Target, 4-carboxymuconolactone decarboxylase from Rhodobacterales: MSERMKQGMATRRRVLGNAHVDRAEAAKDGFDAPFQEMITEAAWGHVWSRGTITDRERSMLTIALLAGLGNDAELALHVRATANTGASREDVLEALMHVAIYAGVPRANHAIGIAKRTFEEMGAA

Starting antibody Fv: VH: EVQLQQSGPELVKPGASVKMSCKASGYDFSKSFVHWVKQKPGQGLEWIGYIDPMYEDAKYNEKFKGKATLTSDKSSSTAYMELSSLTSEDSAVYYCARFGSSSYWGQGTLVTVSA VL: DIVMTQSPATLSVTPGDRVSLSCRASQSVSKEVHWYRQKSHESPRLLIKYVSTLASGIPSRFSGSGSGSDFTLSINSVEPEDVGVYYCQNTKNFILTFGSGTKLEIK

Co-folded model of the target and the binder:
């Protein structure tokens, strides 16, 4: 296993949690294994593992992109991940305010609804 | 109505382990974190950690890493906490709680560690 | 970890008094401060969430204020049922910490 792959898996587990990663690894098979390995190395090893900005800042960027693109399930996952990355409720709101400006108010309103529901589930409502 | 029903009191010896339960009703158990809080007699509240039942993912106060293990069982809507290597410092009431816009607490489980 | 320091440790008052309970965080927690009351032999009960928002069913004599690292719970006119221990709680970044508590006593 390459050093980048080891680093990518460690970062993925730190950000998304061990249980989530274990479930994804158990679901991996011969069809999607090359894709999952590429993403672990590329997304988590090459991008998320960089020290130029913090896990907190990467979380805010990721949340804004997912909200703007309308990826609801991934947005909820990454709002839950803020418990690990250190992005605050205020940080998430700031990211979604940017979404309102650059991707539209209806997208931001929808994403805020998801974030509120997710924070309620986490005990931060 | 949301309820968190905890298992009964435990009298245990030093060095042993104890596992207590917190059964939830009145909401979708899989969607809300279950938090655990310690309170020694006559003392304040101390957060132990939480379990996310949706993903079986737990987070711990650093003080309790290695002491507490948090798990859950979605099919029975029950969260569990196991305390290991018990000492007299572990004698306390242990609460489970669901925090959020409304806060719901179990009735507490008394653990007494006695030689 | 953020330390939540409450003062005073004990407060003895007469019914009808206005009281203020202080909670100070060791660093800024923004508005992620909540207040609980625990009566003898009971589980804690949420009074105030996010500094100043009353929880459902809590009487209007309770109020909260503050920002950054300094927070206050006020009871405009204390009633006998308000006896108990009051805790502030920080939830910033889902690392929860409780203050040491303020015991409110009558007389």
């Amino acid at each position: 296993m390459s050093e980048r792959m080891k680093q990518g898996m460690a970062t993925r587990r730190r950000v998304l949690g061990n249980a989530h990663v274990d479930r994804a690894e158990a679901a991996k098979d011969g069809f999607d294994a090359p894709f999952q390995e590429m993403i672990t190395e590329a997304a988590w090893g090459h991008v998320w593992s960089r020290g130029t900005i913090t896990d907190r800042e990467r979380s805010m960027l990721t949340i804004a992109l997912l909200a703007g693109l309308g990826n609801d399930a991934e947005l909820a996952l990454h709002v839950r991940a803020t418990a690990n990355t250190g992005a605050s409720r205020e940080d998430v709101l700031e990211a979604l305010m940017h979404v309102a400006i650059y991707a539209g108010v209806p997208r931001a309103n929808h994403a805020i609804g998801i974030a509120k529901r997710t924070f309620e589930e986490m005990g931060a409502a | 109505e949301v309820q968190l029903q905890q298992s009964g009191p435990e009298l245990v010896k030093p060095g042993a382990s104890v596992k207590m339960s917190c059964k939830a009703s009145g909401y979708d158990f899989s969607k809300s974190f279950v938090h655990w809080v310690k309170q020694k007699p006559g003392q304040g509240l101390e957060w132990i950690g939480y379990i996310d039942p949706m993903y079986e993912d737990a987070k711990y106060n650093e003080k309790f890493k290695g002491k507490a293990t948090l798990t859950s069982d979605k099919s029975s809507s029950t969260a569990y906490m196991e305390l290991s290597s018990l000492t007299s410092e572990d004698s306390a009431v242990y609460y489970c709680a669901r925090f959020g816009s409304s806060s719901y607490w179990g009735q507490g489980t008394l653990v007494t560690v006695s030689a | 970890d953020i330390v939540m320091t409450q003062s005073p440790a004990t407060l003895s008052v007469t019914p009808g008094d206005r009281v203020s309970l202080s909670c100070r965080a060791s660093q800024s927690v923004s508005k992620e401060v909540h207040w609980y009351r625990q009566k003898s032999h009971e589980s804690p009960r949420l009074l105030i969430k996010y500094v100043s928002t009353l929880a459902s069913g809590i009487p209007s004599r309770f109020s909260g204020s503050g920002s950054g690292s300094d927070f206050t719970l006020s009871i405009n006119s204390v009633e006998p049922e308000d006896v108990g221990v009051y805790y502030c709680q920080n939830t910033k970044n889902f690392i929860l910490t409780f203050g040491s508590g303020t015991k409110l006593e009558i007389k």

The site includes the target's helical residues H20, R23, L77, R80, A83, R89, E90 and F119 to E121, loop residues G17 and G86, and the tail from M122 to A125. Binder residues carry H: or L: for heavy or light chain and are numbered sequentially along each chain; target residues have no prefix. All structures and binding outcomes here are computed predictions, not assay measurements.

## Design 1

H:G100 in CDR-H3 grazes E120, G123 and A125. L:Y50 in CDR-L2 packs against R89, A124 and A125, hydrogen bonding to R89 and the tail's backbone. How do H:G100->A and L:Y50->F alter predicted recognition of the target?

Recognition is about unchanged, so the starting design remains the running best. The alanine meets E120, while the phenylalanine still touches R89 and A125 but lacks the hydroxyl for hydrogen bonding. L:E32 gains contact with R89, and H:R98 loses its salt bridge to E120. The lost bonds may be dispensable, or offset by the new packing.

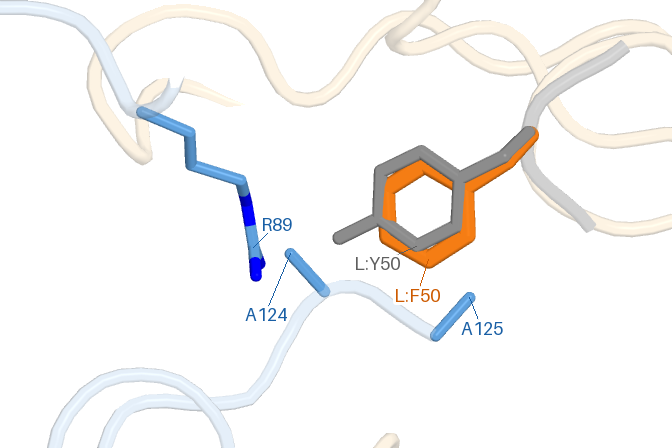
L:Y50->F beside R89, A124 and A125, with the old side chain gray, the new one orange and target residues blue. These views use one predicted model apiece and draw its polar contacts as dashes; some don't hold up in repeat predictions, and the text doesn't count them.

## Design 2

H:F33 in CDR-H1 packs against M122 and shares a backbone hydrogen bond with E121. H:D57 in CDR-H2 rests on G17. How does a design with H:F33->Y and H:D57->R fare in prediction against the running best?

It fares worse and is set aside. No reliable bound structure emerges. The added hydroxyl may suit M122 poorly, or the arginine may be repelled by a site containing R23 and R80, but the pair cannot be separated.

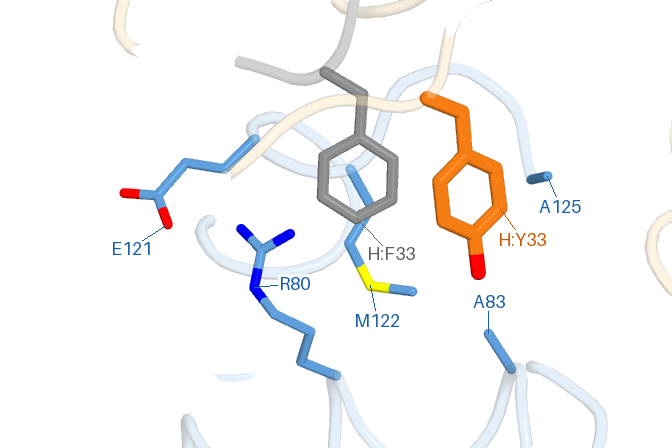
H:F33->Y with R80, A83, E121 and M122.

## Design 3

H:Y55 in CDR-H2 lies against R23 and R80, and its backbone hydrogen bonds to R23. Is H:Y55->E a predicted downgrade?

No, it is essentially a lateral move, and is not kept. The glutamate preserves the backbone bond, forms a salt bridge with R23 and hydrogen bonds to H20. Charge pairing seems to compensate for the lost ring, plausibly because arginine can either stack with an aromatic or pair with an acid.

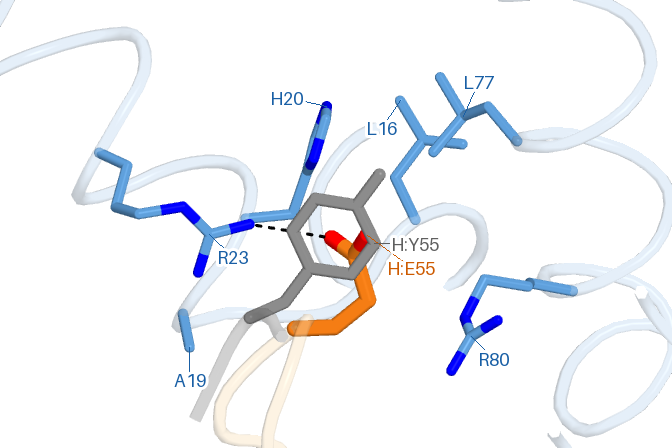
H:Y55->E with H20, R23, L77 and R80.

## Design 4

H:S32 in CDR-H1 only brushes E121, and H:G100 lies just within reach of E120 and the tail. Do H:S32->I and H:G100->D hurt predicted binding?

Yes, they hurt it, and both are dropped. The binder's placement becomes uncertain. Aspartate might be repelled by E120, or the branched isoleucine might fit badly.

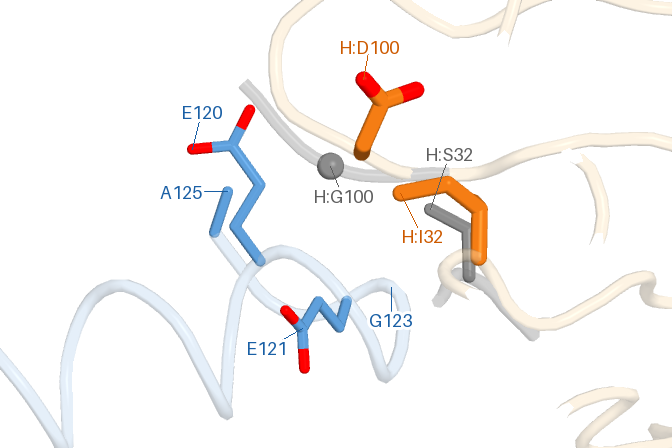
H:S32->I and H:G100->D with E120, E121, G123 and A125.

## Design 5

H:D57 touches G17, while L:F94 in CDR-L3 sits against a hydrophobic patch of A83, F119, M122 and A124. Are H:D57->I and L:F94->V expected to improve or spoil binding?

They tend to spoil it, so the running best stands. There is no dependable complex to inspect. Valine may be too short to cover the patch, though losing the aspartate could matter as much.

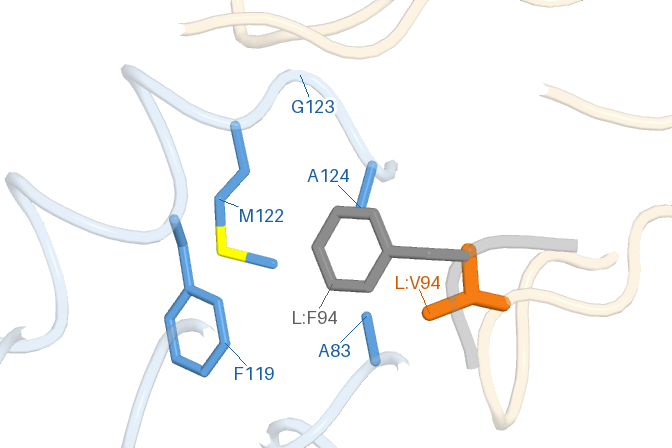
L:F94->V with A83, F119, M122 and A124.

## Design 6

H:S101 in CDR-H3 hydrogen bonds to E120 through both backbone and side chain. How does H:S101->D alter modelled recognition?

Recognition worsens, and the serine stays. The binder finds no well-defined position. The likely cause is that a hydroxyl can donate a hydrogen bond to E120, whereas a carboxylate cannot and brings a like charge.

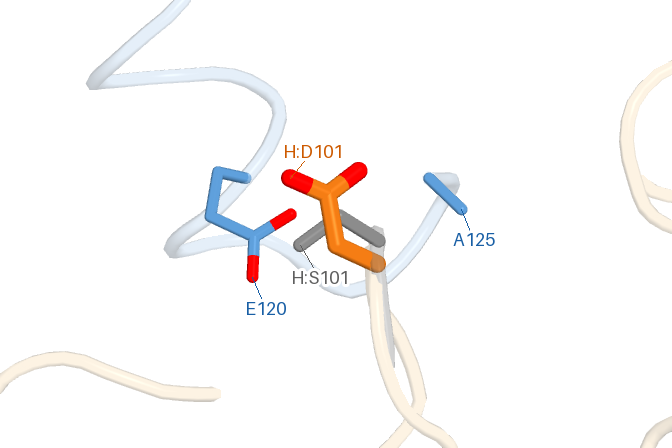
H:S101->D with E120 and A125.

## Design 7

H:K31 in CDR-H1 lies against E121, and H:E56 in CDR-H2 skims A19. How is a design with H:K31->Y and H:E56->V predicted to fare?

It fares worse and is discarded, with no trustworthy binding arrangement. Removing a positive charge beside E121 could be costly, but the valine's share is unknown.

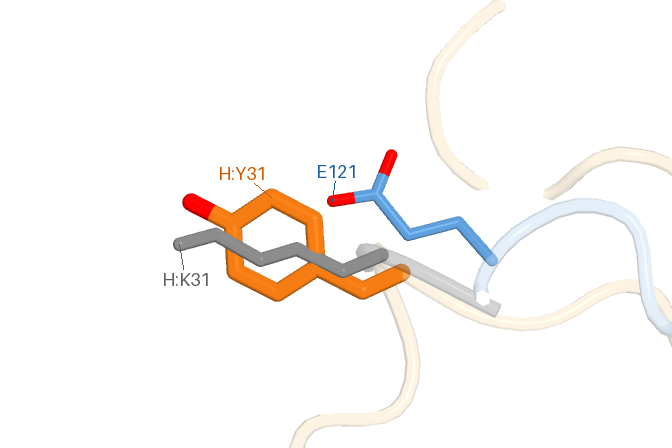
H:K31->Y beside E121.

## Design 8

L:Y50 bonds to R89 and the tail, and L:F94 covers the patch around M122. Should L:Y50->T with L:F94->L be considered a predicted downgrade?

No, the result is about level, and the running best is retained. Threonine scarcely reaches A125, leucine holds M122 and A124 without A83 or F119, and the H:R98 salt bridge to E120 disappears. The contacts do not explain why these losses cost so little. Apparently neither ring is essential in this setting.

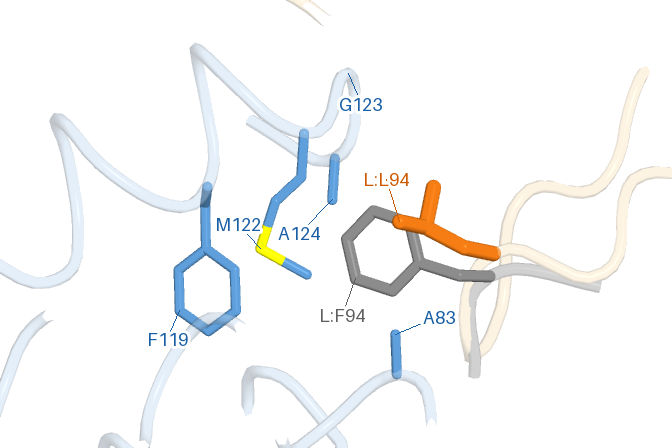
L:F94->L with A83, F119, M122 and A124.

## Design 9

H:S101 still makes its hydrogen bonds to E120. Does H:S101->N hurt predicted binding?

Yes, it does, and it is not adopted. The complex cannot be modelled with confidence. Asparagine is neutral and can donate hydrogen bonds, so charge alone cannot explain both results here. Serine's small size and hydroxyl geometry probably matter.

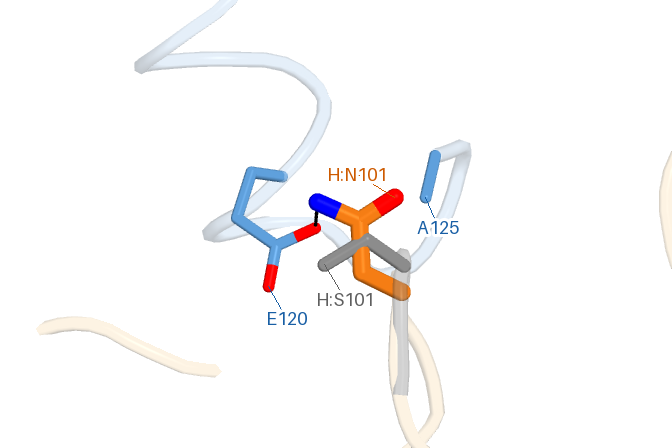
H:S101->N with E120 and A125.

## Design 10

H:F33 rests on M122, its backbone paired with that of E121. Is H:F33->W expected to improve or spoil binding?

It tends to spoil it, leaving the starting design in place. No convincing docked structure results. The larger ring may be hard to accommodate among the present neighbours.

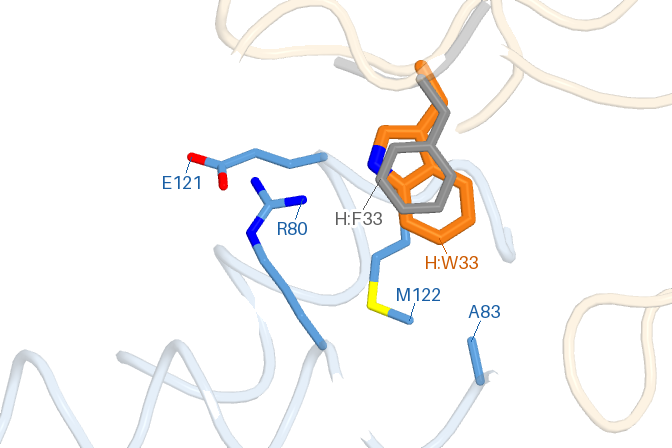
H:F33->W with R80, A83, E121 and M122.

## Design 11

H:S32 makes only glancing contact with E121, and H:F99 in CDR-H3 lies against G123. How do H:S32->F and H:F99->L alter predicted recognition?

Recognition improves greatly, and this becomes the running best. The new phenylalanine packs against E120 and E121, and the leucine against A124. H:H35 gains a hydrogen bond to the G123 backbone, and H:Y55 reaches H20. The light chain gives up the L:S30 bond to E90 and the packing of L:Y50 on A125 and L:N93 on G86.

The ring may fill space that serine left empty, while the smaller leucine may let the tail settle closer. Neither change can be credited alone.

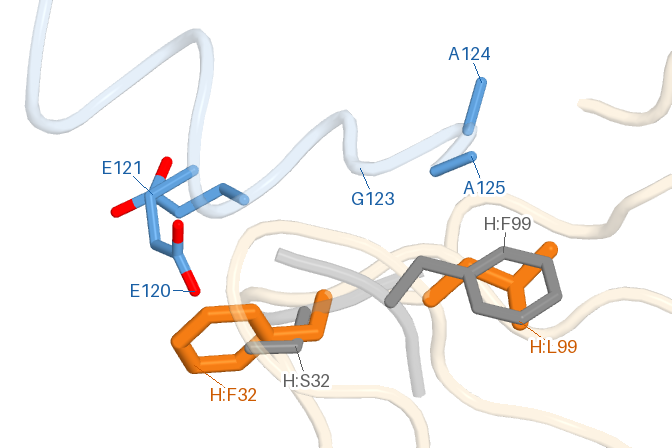
H:S32->F and H:F99->L with E120, E121, G123 and A124.

## Design 12

In the new running best, H:Y55 contacts H20, R23, L77 and R80, and H:G100 lightly touches G123 to A125. How does adding H:Y55->S and H:G100->P fare in prediction?

It fares far worse, and neither is kept. The bound position is unresolved. Serine offers neither tyrosine's surface nor glutamate's charge, and proline could distort the loop next to H:S101. Either might be responsible.

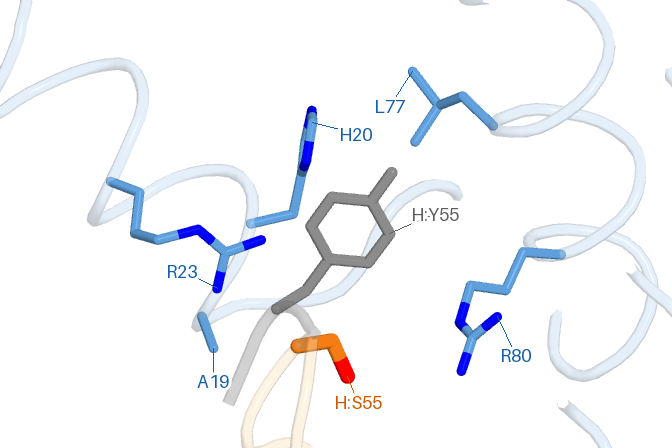
H:Y55->S with H20, R23, L77 and R80.

## Design 13

H:G100 borders the tail, and L:F94 now touches A83, M122 and A124. Is H:G100->F with L:F94->L a predicted downgrade?

Yes, a large one, and the running best holds. No credible complex is obtained. Leucine was tolerated in design 8, which casts suspicion on the bulky ring at H:100, although the background and accompanying change differ.

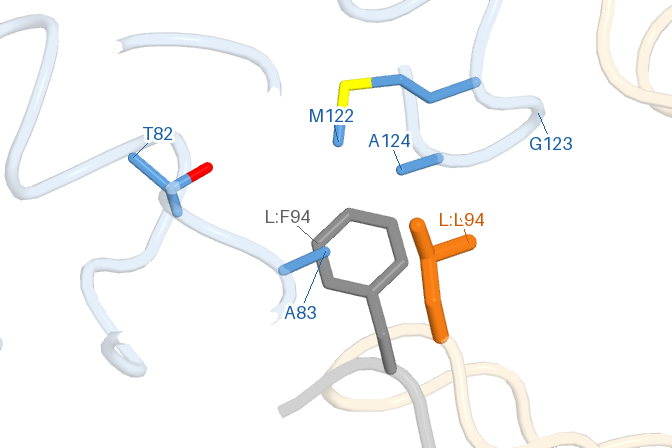
L:F94->L with A83, M122 and A124.

## Design 14

H:F33 now packs against R80 as well as M122 and retains its backbone bond to E121. H:M54 in CDR-H2 also rests on R80. Do H:F33->W and H:M54->L hurt predicted binding?

No, they help, and both enter the running best. Tryptophan touches A83 and M122 and preserves the backbone bond, while leucine maintains contact with R80. L:L96 takes over from L:F94 against A124.

Tryptophan alone was unfavorable in design 10. The changes from design 11 or the leucine at H:54 may make room for it, or that leucine may supply the gain itself.

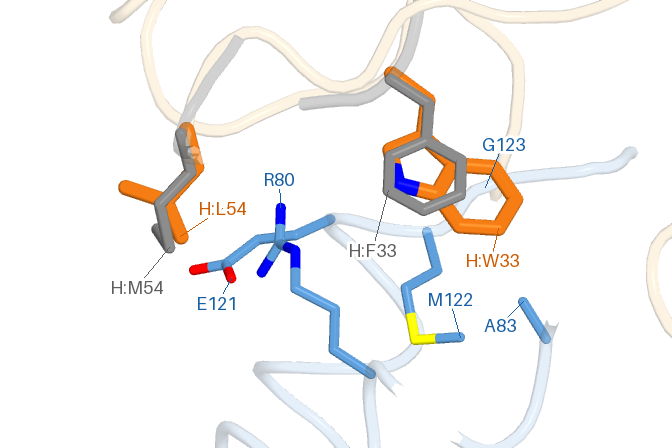
H:F33->W and H:M54->L with R80, A83, E121 and M122.

## Design 15

L:T91 in CDR-L3 packs against A124. Is L:T91->S expected to improve or spoil binding?

It tends to improve it, giving a new running best. Serine still touches A124, while the framework residue L:Y36 gains contact with A125 and L:Y50 with R89. Removing a methyl group probably lets the tail sit deeper against the light chain.

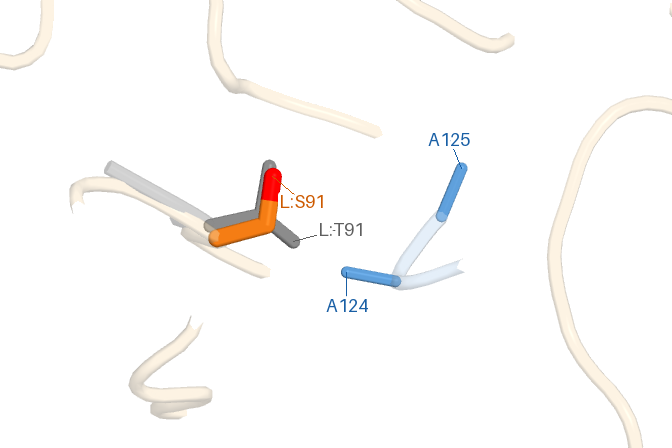
L:T91->S with A124 and A125.

## What the predictions favor

Design 15 is the overall best, confidently modelled and predicted to bind far better than the start. It carries H:S32->F, H:F33->W, H:M54->L, H:F99->L and L:T91->S.

Its sequence: VH: EVQLQQSGPELVKPGASVKMSCKASGYDFSKFWVHWVKQKPGQGLEWIGYIDPLYEDAKYNEKFKGKATLTSDKSSSTAYMELSSLTSEDSAVYYCARLGSSSYWGQGTLVTVSA VL: DIVMTQSPATLSVTPGDRVSLSCRASQSVSKEVHWYRQKSHESPRLLIKYVSTLASGIPSRFSGSGSGSDFTLSINSVEPEDVGVYYCQNSKNFILTFGSGTKLEIK

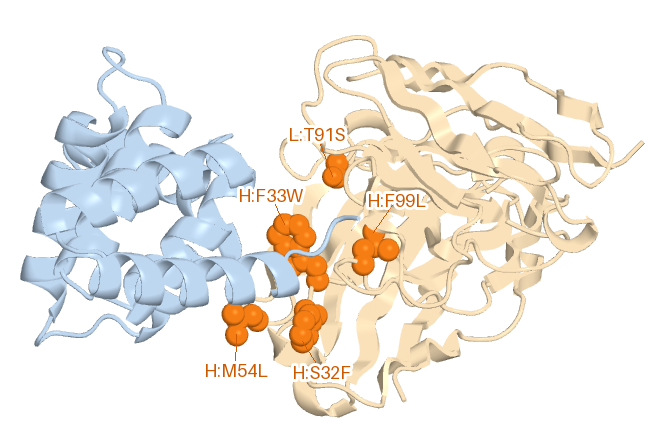
The whole final complex, with the target pale blue, the binder pale orange and side chains that differ from the start as orange spheres.

The predictions favor a close fit around the target's last residues. At E120 and E121, they favor serine at H:101 and a ring at H:32, the latter tested together with leucine at H:99. M122 and A83 take hydrophobic cover from H:W33 and L:F94, with tryptophan favored only alongside other changes. The tail's small side chains suit H:L99, L:S91 and L:L96, while its backbone hydrogen bonds to H:H35, L:Q89 and L:Y36.

On the helical side, R80 pairs with H:D52 and packs against H:L54 and H:Y55, and H:K59 bonds to the A83 backbone. R23 appears to accept either tyrosine or glutamate at H:55. L:50 seems tolerant of substitution.

The clearest changes to avoid are aspartate and asparagine at H:101. Acidic, rigid or bulky residues at H:100 also look risky, as does replacing H:K31 or H:D57, although these were tested only in pairs.